# Binding a greasy helix and the exposed backbone beside it

This site, on a C2 domain-containing protein from Percomorphaceae, poses two chemical problems. Its N-terminal helix is rich in leucine, valine and isoleucine, which offer surface to bury but little directional bonding. The neighbouring loops and strands present polar backbone groups, which are costly to take out of water without a hydrogen-bond partner. An 84-residue minibinder with two helices has to accommodate both.

Target sequence: MESNVPLLLLVICSLNMVEAQLKLYNMRASKLPTNIFSTTDGYVKVICGSAVLGKTAVRNNDPNPWWEEEFTYFQAQENDVLKLEVYDSDILFDDLLGVCQRQIKVGTYTHDCYLDKGGTLHYTYTLG

Starting binder: DYLYIELKQLKILYIMATEVLEKKEKQAAKYLKALKNGKSMSEGEREQLIDAIKHVMAKIILTKILIEVIEEEIEEVEEAIKKQ

Folding the sequences together gives this model.
């Protein structure tokens, strides 16, 4: 006798994927690289999974910027990759200072992320 | 007997499906409440939330249909056992 149990189990597992609300906030950086010939004009581009959530405003000439923007995403899933790209804004081409990546977990977490070009990004997220 | 094994498996699937439904209903309630209380929400955030609600509501409907299918399968197996 042919059983539908395996098909029904597959459908149940597909439906059991849990979407949650991601909130990203309290973004700031410390000691972003500077030089005597240019200003440090930092901003952060925010990605969760395959979704581009947006970017912060540029904080002109500030090696220790604080960004007031908060990002909300209602279709996030646990273990999605939260990706924060920190740029130094320029007239022609923005310079990527570093990338912070992390698989998100249910709860509230505060992280510090060292940037390849120097400086540290600080942020808090809540998933739930 | 294979019928009793099938029945046990279907009853387990029924419990799993009802738990999924409960989770989805709680998620929908949470998002609907956020829509009602989020007067300061940007237009883009509001559109994203509405899309999320539509997605969850569709999954609720599908889960309810799945539960009905499982209930029908259980009844068929119980009938077959009764006729042994």
């Amino acid at each position: 006798m042919e059983s539908n149990v395996p098909l029904l189990l597959l459908v149940i597992c597909s439906l059991n994927m849990v979407e949650a609300q991601l909130k990203l906030y309290n973004m700031r950086a410390s000691k972003l690289p500077t030089n005597i010939f240019s200003t440090t004009d930092g901003y952060v581009k925010v990605i969760c999974g395959s979704a581009v959530l947006g970017k912060t405003a540029v904080r002109n000439n500030d090696p220790n910027p604080w960004w007031e923007e908060e990002f909300t995403y209602f279709q996030a899933q646990e273990n999605d990759v939260l990706k924060l790209e920190v740029y130094d804004s320029d007239i022609l081409f923005d310079d990527l200072l570093g990338v912070c990546q992390r698989q998100i977990k249910v709860g509230t977490y505060t992280h510090d992320c060292y940037l390849d070009k120097g400086g540290t990004l600080h942020y808090t997220y809540t998933l739930g | 007997d294979y019928l009793y094994i099938e029945l046990k498996q279907l009853k387990i699937l029924y419990i799993m499906a009802t738990e999924v439904l409960e989770k989805k209903e709680k998620q929908a309630a949470k998002y609907l409440k956020a829509l009602k209380n989020g007067k300061s929400m940007s237009e883009g955030e509001r559109e994203q939330l509405i899309d999320a609600i539509k997605h969850v509501m569709a999954k609720i409907i599908l889960t309810k249909i799945l539960i009905e299918v499982i209930e029908e399968e259980i009844e068929e197996v119980e009938e077959a056992i009764k006729k042994q």

All structures and binding changes here come from a computational model, and none is measured. Each mutant is compared with its parent, the best design so far, and a swap is carried forward only if it improves predicted binding. Swaps are always in the binder.

## Along the target's helix

The form with tryptophan in place of Met16 is predicted to grip the target about as tightly as the parent. Methionine, on the binder's first helix, already covers target Leu9 and Ile12. The indole keeps both and reaches target Cys13 and Asn16, while binder Ala52 meets target Phe74. Extra contact does not automatically pay.

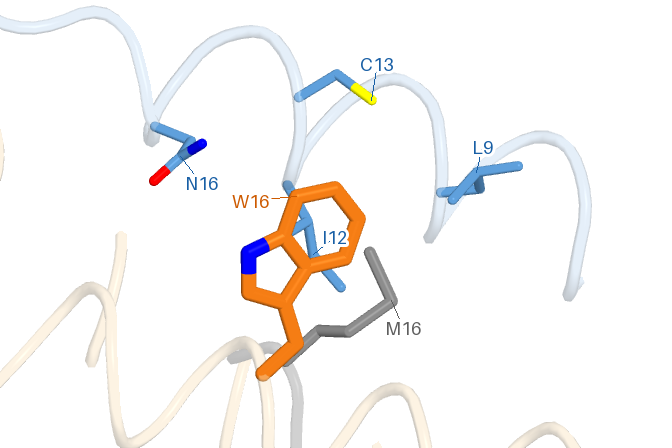
Tryptophan (orange) in place of Met16 (gray), with target Leu9, Ile12, Cys13 and Asn16 in blue. In every panel, a dashed line is a polar contact in that particular model; only those that persist from model to model count as bonds in the text.

Predicted affinity with glutamine in place of Leu62 is essentially unaltered. Either side chain on the second helix only grazes target Leu15, which may be why a polar amide is tolerated. Binder Lys59 loses its contact with that leucine at no evident cost.

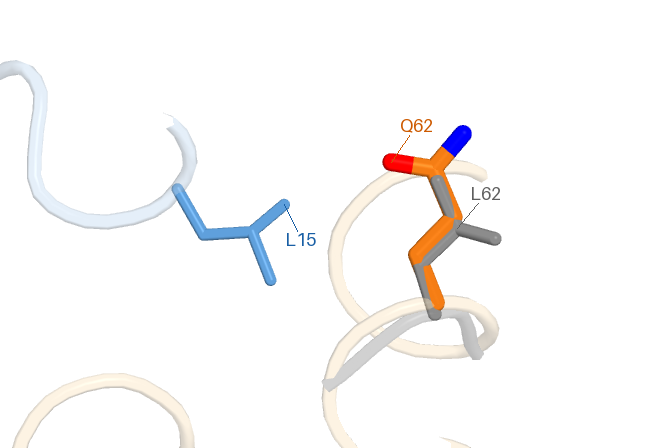
Glutamine in place of Leu62, with target Leu15.

Put arginine in place of Gln9 and the modelled mutant ends up binding much like the parent. Both residues rest against target Val5, probably through their methylene groups, and the new charge finds no target partner. An added contact between binder Glu6 and target Ser3 makes no apparent difference.

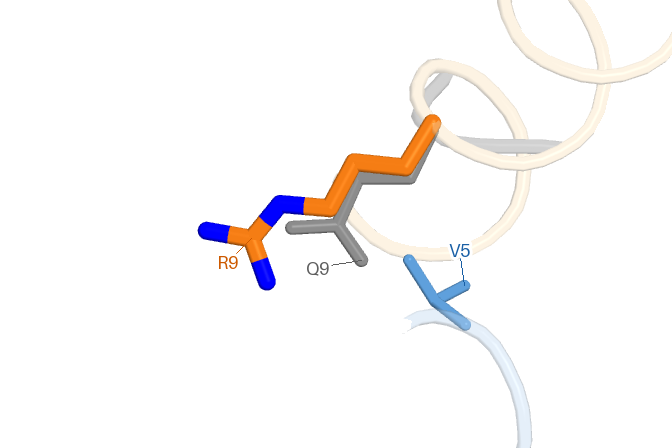
Arginine in place of Gln9, with target Val5.

## The two ends of the binder's second helix

The mutant bearing phenylalanine in place of Gln48 is predicted to underperform the parent. Glutamine hydrogen-bonds to the backbone of target Thr72 and Phe74. The ring lies against target Leu53 and Tyr73 but cannot supply those bonds. Binder Gln27 and Lys30 also lose their bonds to the backbone of target Glu19 and Gly128, respectively, suggesting that the disturbance spreads.

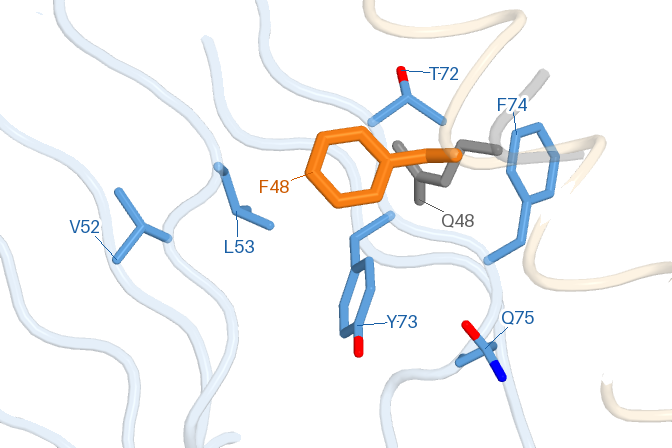
Phenylalanine in place of Gln48, with target Leu53, Thr72, Tyr73 and Phe74.

Should the binder carry alanine in place of Lys82, its affinity is expected to hold steady. Neither residue makes lasting contact with the target from this far end of the helix, so there seems little to lose.

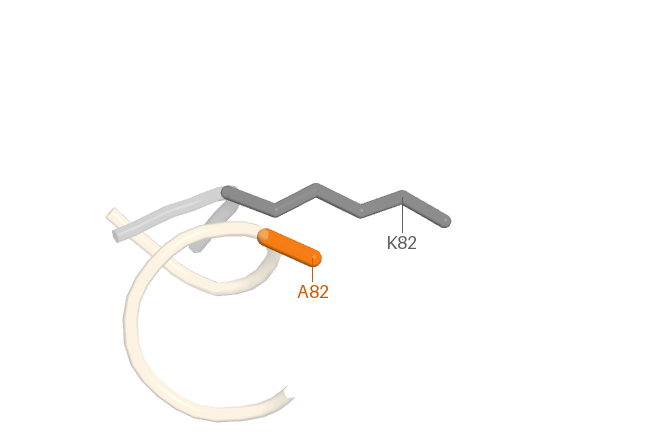
Alanine in place of Lys82, with no target residue near enough to draw.

## Around target Glu19 and Phe74

In the calculations, isoleucine in place of Val56 strengthens binding, and this mutant becomes the parent. Valine, on the second helix, scarcely reaches target Glu19, whereas isoleucine settles against it. One extra carbon plausibly fills a gap, since even glutamate has a hydrocarbon stem to pack against. Binder Tyr31 also gains a bond to the backbone of target Ala20, and binder Ala52 meets target Phe74.

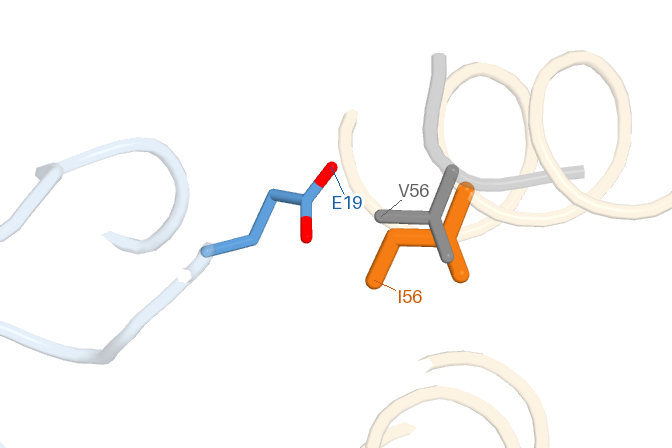
Isoleucine in place of Val56, with target Glu19.

The form with phenylalanine in place of Tyr31 is modelled as holding on about as tightly as the parent, so tyrosine stays. Removing the hydroxyl from this first-helix residue costs hydrogen bonds to the backbone of target Ala20, Gln21 and Phe74, but the ring now packs against all three. Packing and easier burial may offset the lost bonds.

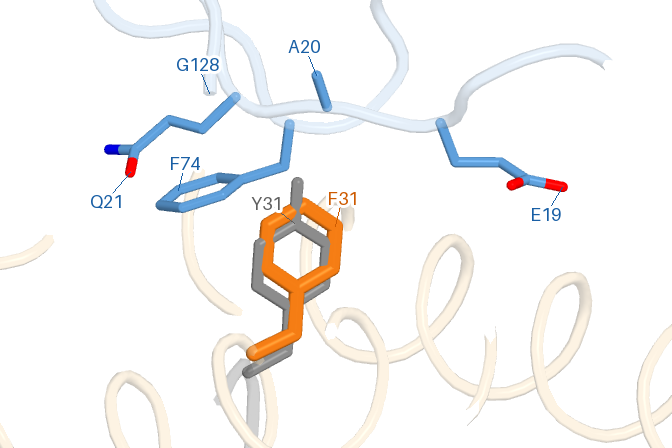
Phenylalanine in place of Tyr31, with target Ala20, Gln21 and Phe74.

## The target's helix and the loop leaving it

Computed affinity with methionine in place of Ile70 is about the same. The flexible chain keeps target Leu8 and adds target Ile12, while binder Leu66 picks up target Leu8. Binder Leu13 already touches both, so the extra coverage may be redundant.

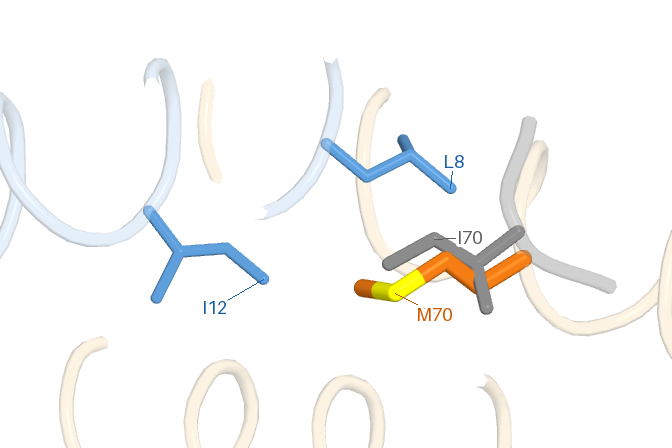
Methionine in place of Ile70, with target Leu8 and Ile12.

Put isoleucine in place of Lys24 and the result is a stronger predicted binder, which becomes the parent and retains Ile56. Lysine, on the first helix, bonds to the backbone of target Leu15 and Met17 and forms a salt bridge with target Glu19. Isoleucine merely brushes target Leu15 and Val18, and binder Lys59 loses its own bridge to target Glu19.

In exchange, binder Lys23 hydrogen-bonds to the backbone and side chain of target Asn16, and binder Met16 regains target Leu9, a contact lost when Ile56 came in. Those gains, or relief from burying a charge, may outweigh the losses, but isoleucine's own contacts do not explain the result.

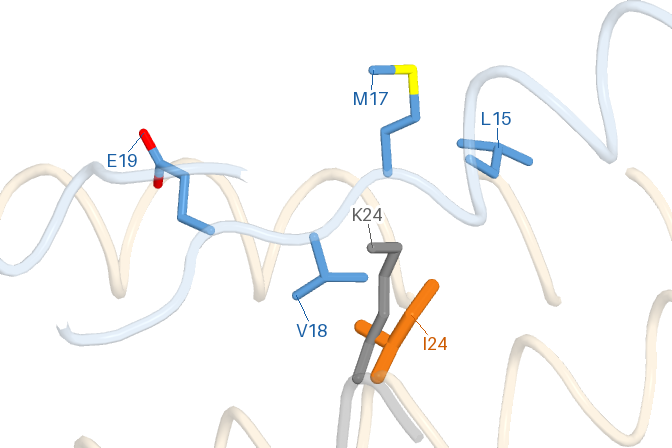
Isoleucine in place of Lys24, with target Leu15, Met17, Val18 and Glu19.

The mutant bearing phenylalanine in place of Gln9 performs like the parent in the model. The ring touches target Val5, just as glutamine and arginine do. With amide, cation and aromatic ring all equivalent, this contact appears indifferent to chemistry.

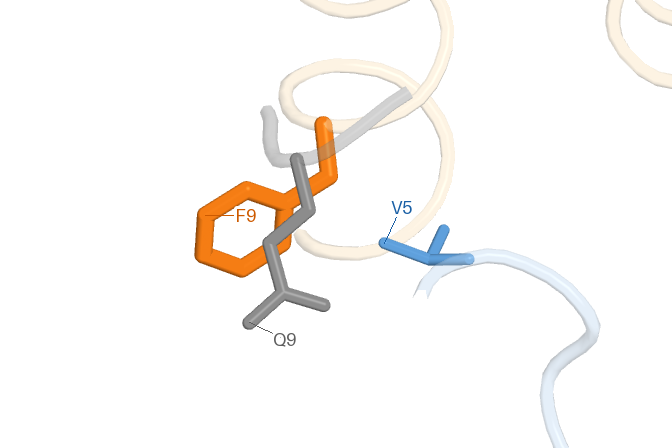
Phenylalanine in place of Gln9, with target Val5.

Should the binder carry alanine in place of Leu66, its predicted affinity stays level. Leucine lies against target Val11 and Ile12, while alanine keeps no steady contact. This patch of the second helix apparently contributes little.

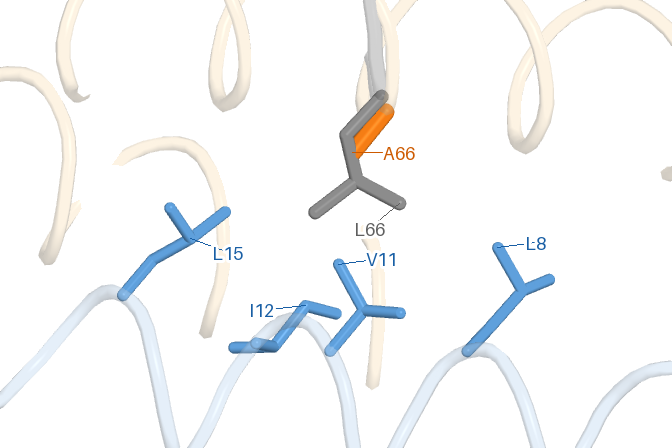
Alanine in place of Leu66, with target Leu8, Val11, Ile12 and Leu15.

## The two ends of the binder's first helix

On the current parent, phenylalanine in place of Tyr31 is predicted to strengthen binding, and it is carried forward with Ile24 and Ile56. The hydroxyl's bonds disappear as before, but the ring now reaches target Glu19 as well as Ala20, Gln21 and Phe74. Binder Gln48 trades packing against target Phe74 for a bond from its own backbone to target Gln75.

The two parents that receive this swap differ only at position 24. Perhaps removing that lysine frees target Glu19 to meet the ring. A neutral swap can deserve another test once its neighbours change.

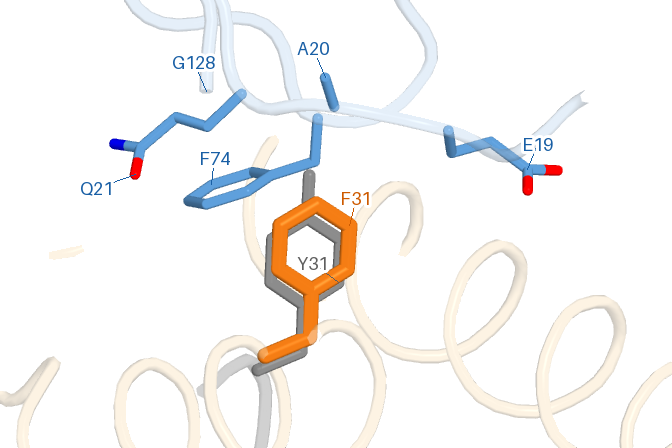
Phenylalanine in place of Tyr31, with target Glu19, Ala20, Gln21 and Phe74.

The form with tyrosine in place of Leu10 is expected to grip about as firmly as the parent. Tyrosine keeps target Val5, adds target Leu8 and bonds to the backbone of target Asn4. Binder Ile70 loses target Leu8, however, so gains and losses may cancel.

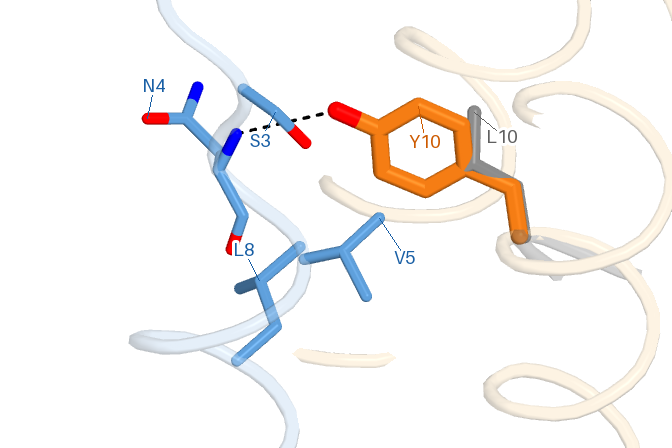
Tyrosine in place of Leu10, with target Asn4, Val5 and Leu8.

## Across the target's loops and strands

Predicted affinity with valine in place of Gln48 is severely compromised. Valine touches target Phe74 and Gln75, but the hydrogen bonds to both vanish. As with phenylalanine here, binder Gln27 and Lys30 lose bonds to the target backbone. Binder Met41 also leaves target Phe74, and a new contact between binder Lys23 and target Val18 does not compensate. Large and small nonpolar replacements both fall short, which points to a need for the amide.

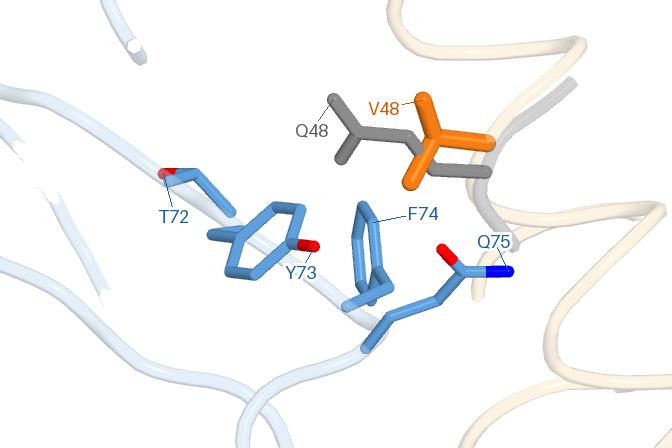
Valine in place of Gln48, with target Thr72, Tyr73, Phe74 and Gln75.

Put alanine in place of Gln27 and the model gives a weaker binder. From the first helix, glutamine leans on target Val18 and bonds to the backbone of target Glu19 and Gly128. Alanine only skims target Val18 and Glu19. Losing the link between two distant parts of the target chain probably explains the decline, even though binder Gln48 regains packing against target Phe74.

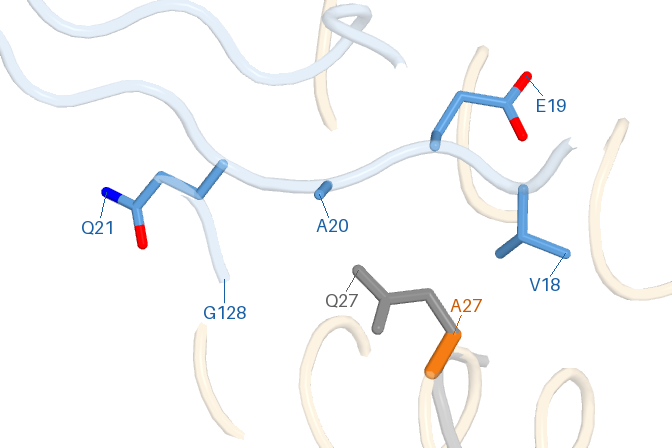
Alanine in place of Gln27, with target Val18, Glu19 and Gly128.

The mutant bearing proline in place of Ile56 is predicted to fall far below the parent. Isoleucine sits against target Val18 in this parent, whereas proline has no lasting contact. Binder Ile24 also loses target Val18, binder Phe31 loses target Glu19, and binder Gln27 touches that glutamate without bonding to its backbone. Proline lacks the backbone NH that a helix needs, so distortion of the second helix may account for such widespread changes.

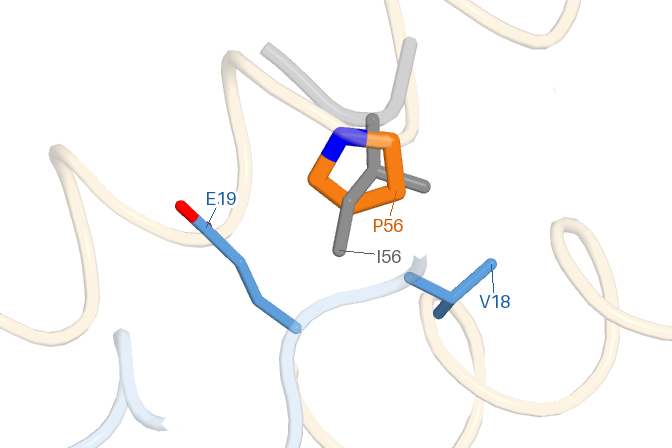
Proline in place of Ile56, with target Val18 and Glu19.

## The whole interface

The best design has isoleucine in place of Lys24, phenylalanine in place of Tyr31 and isoleucine in place of Val56. Its predicted binding is far better than the starting binder's, and its interface is modelled with confidence.

Final binder: DYLYIELKQLKILYIMATEVLEKIEKQAAKFLKALKNGKSMSEGEREQLIDAIKHIMAKIILTKILIEVIEEEIEEVEEAIKKQ

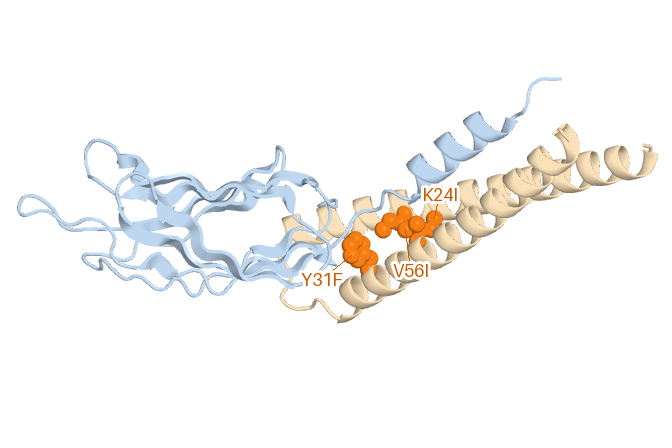
The final complex, with the target pale blue, the binder pale orange and the changed side chains as orange spheres.

The predictions favor a binder that combines hydrogen bonding and nonpolar packing beyond the end of the target's helix. Glutamines at binder positions 27 and 48 supply amides to the target backbone. Around them, isoleucines at 24 and 56 meet target Val18, and phenylalanine at 31 covers target Glu19 to Gln21 and Phe74, with a benefit seen only alongside Ile24.

Binder Leu13, Ala17 and Val20 give the target's helix a nonpolar face to lie on, though no swap tests them. Nearby binder positions 9, 10, 16, 62, 66 and 70 tolerate the swaps tried, and extra bulk there brings no predicted gain. The changes to avoid, by these predictions, are nonpolar replacements for Gln27 or Gln48 and proline within the second helix at position 56.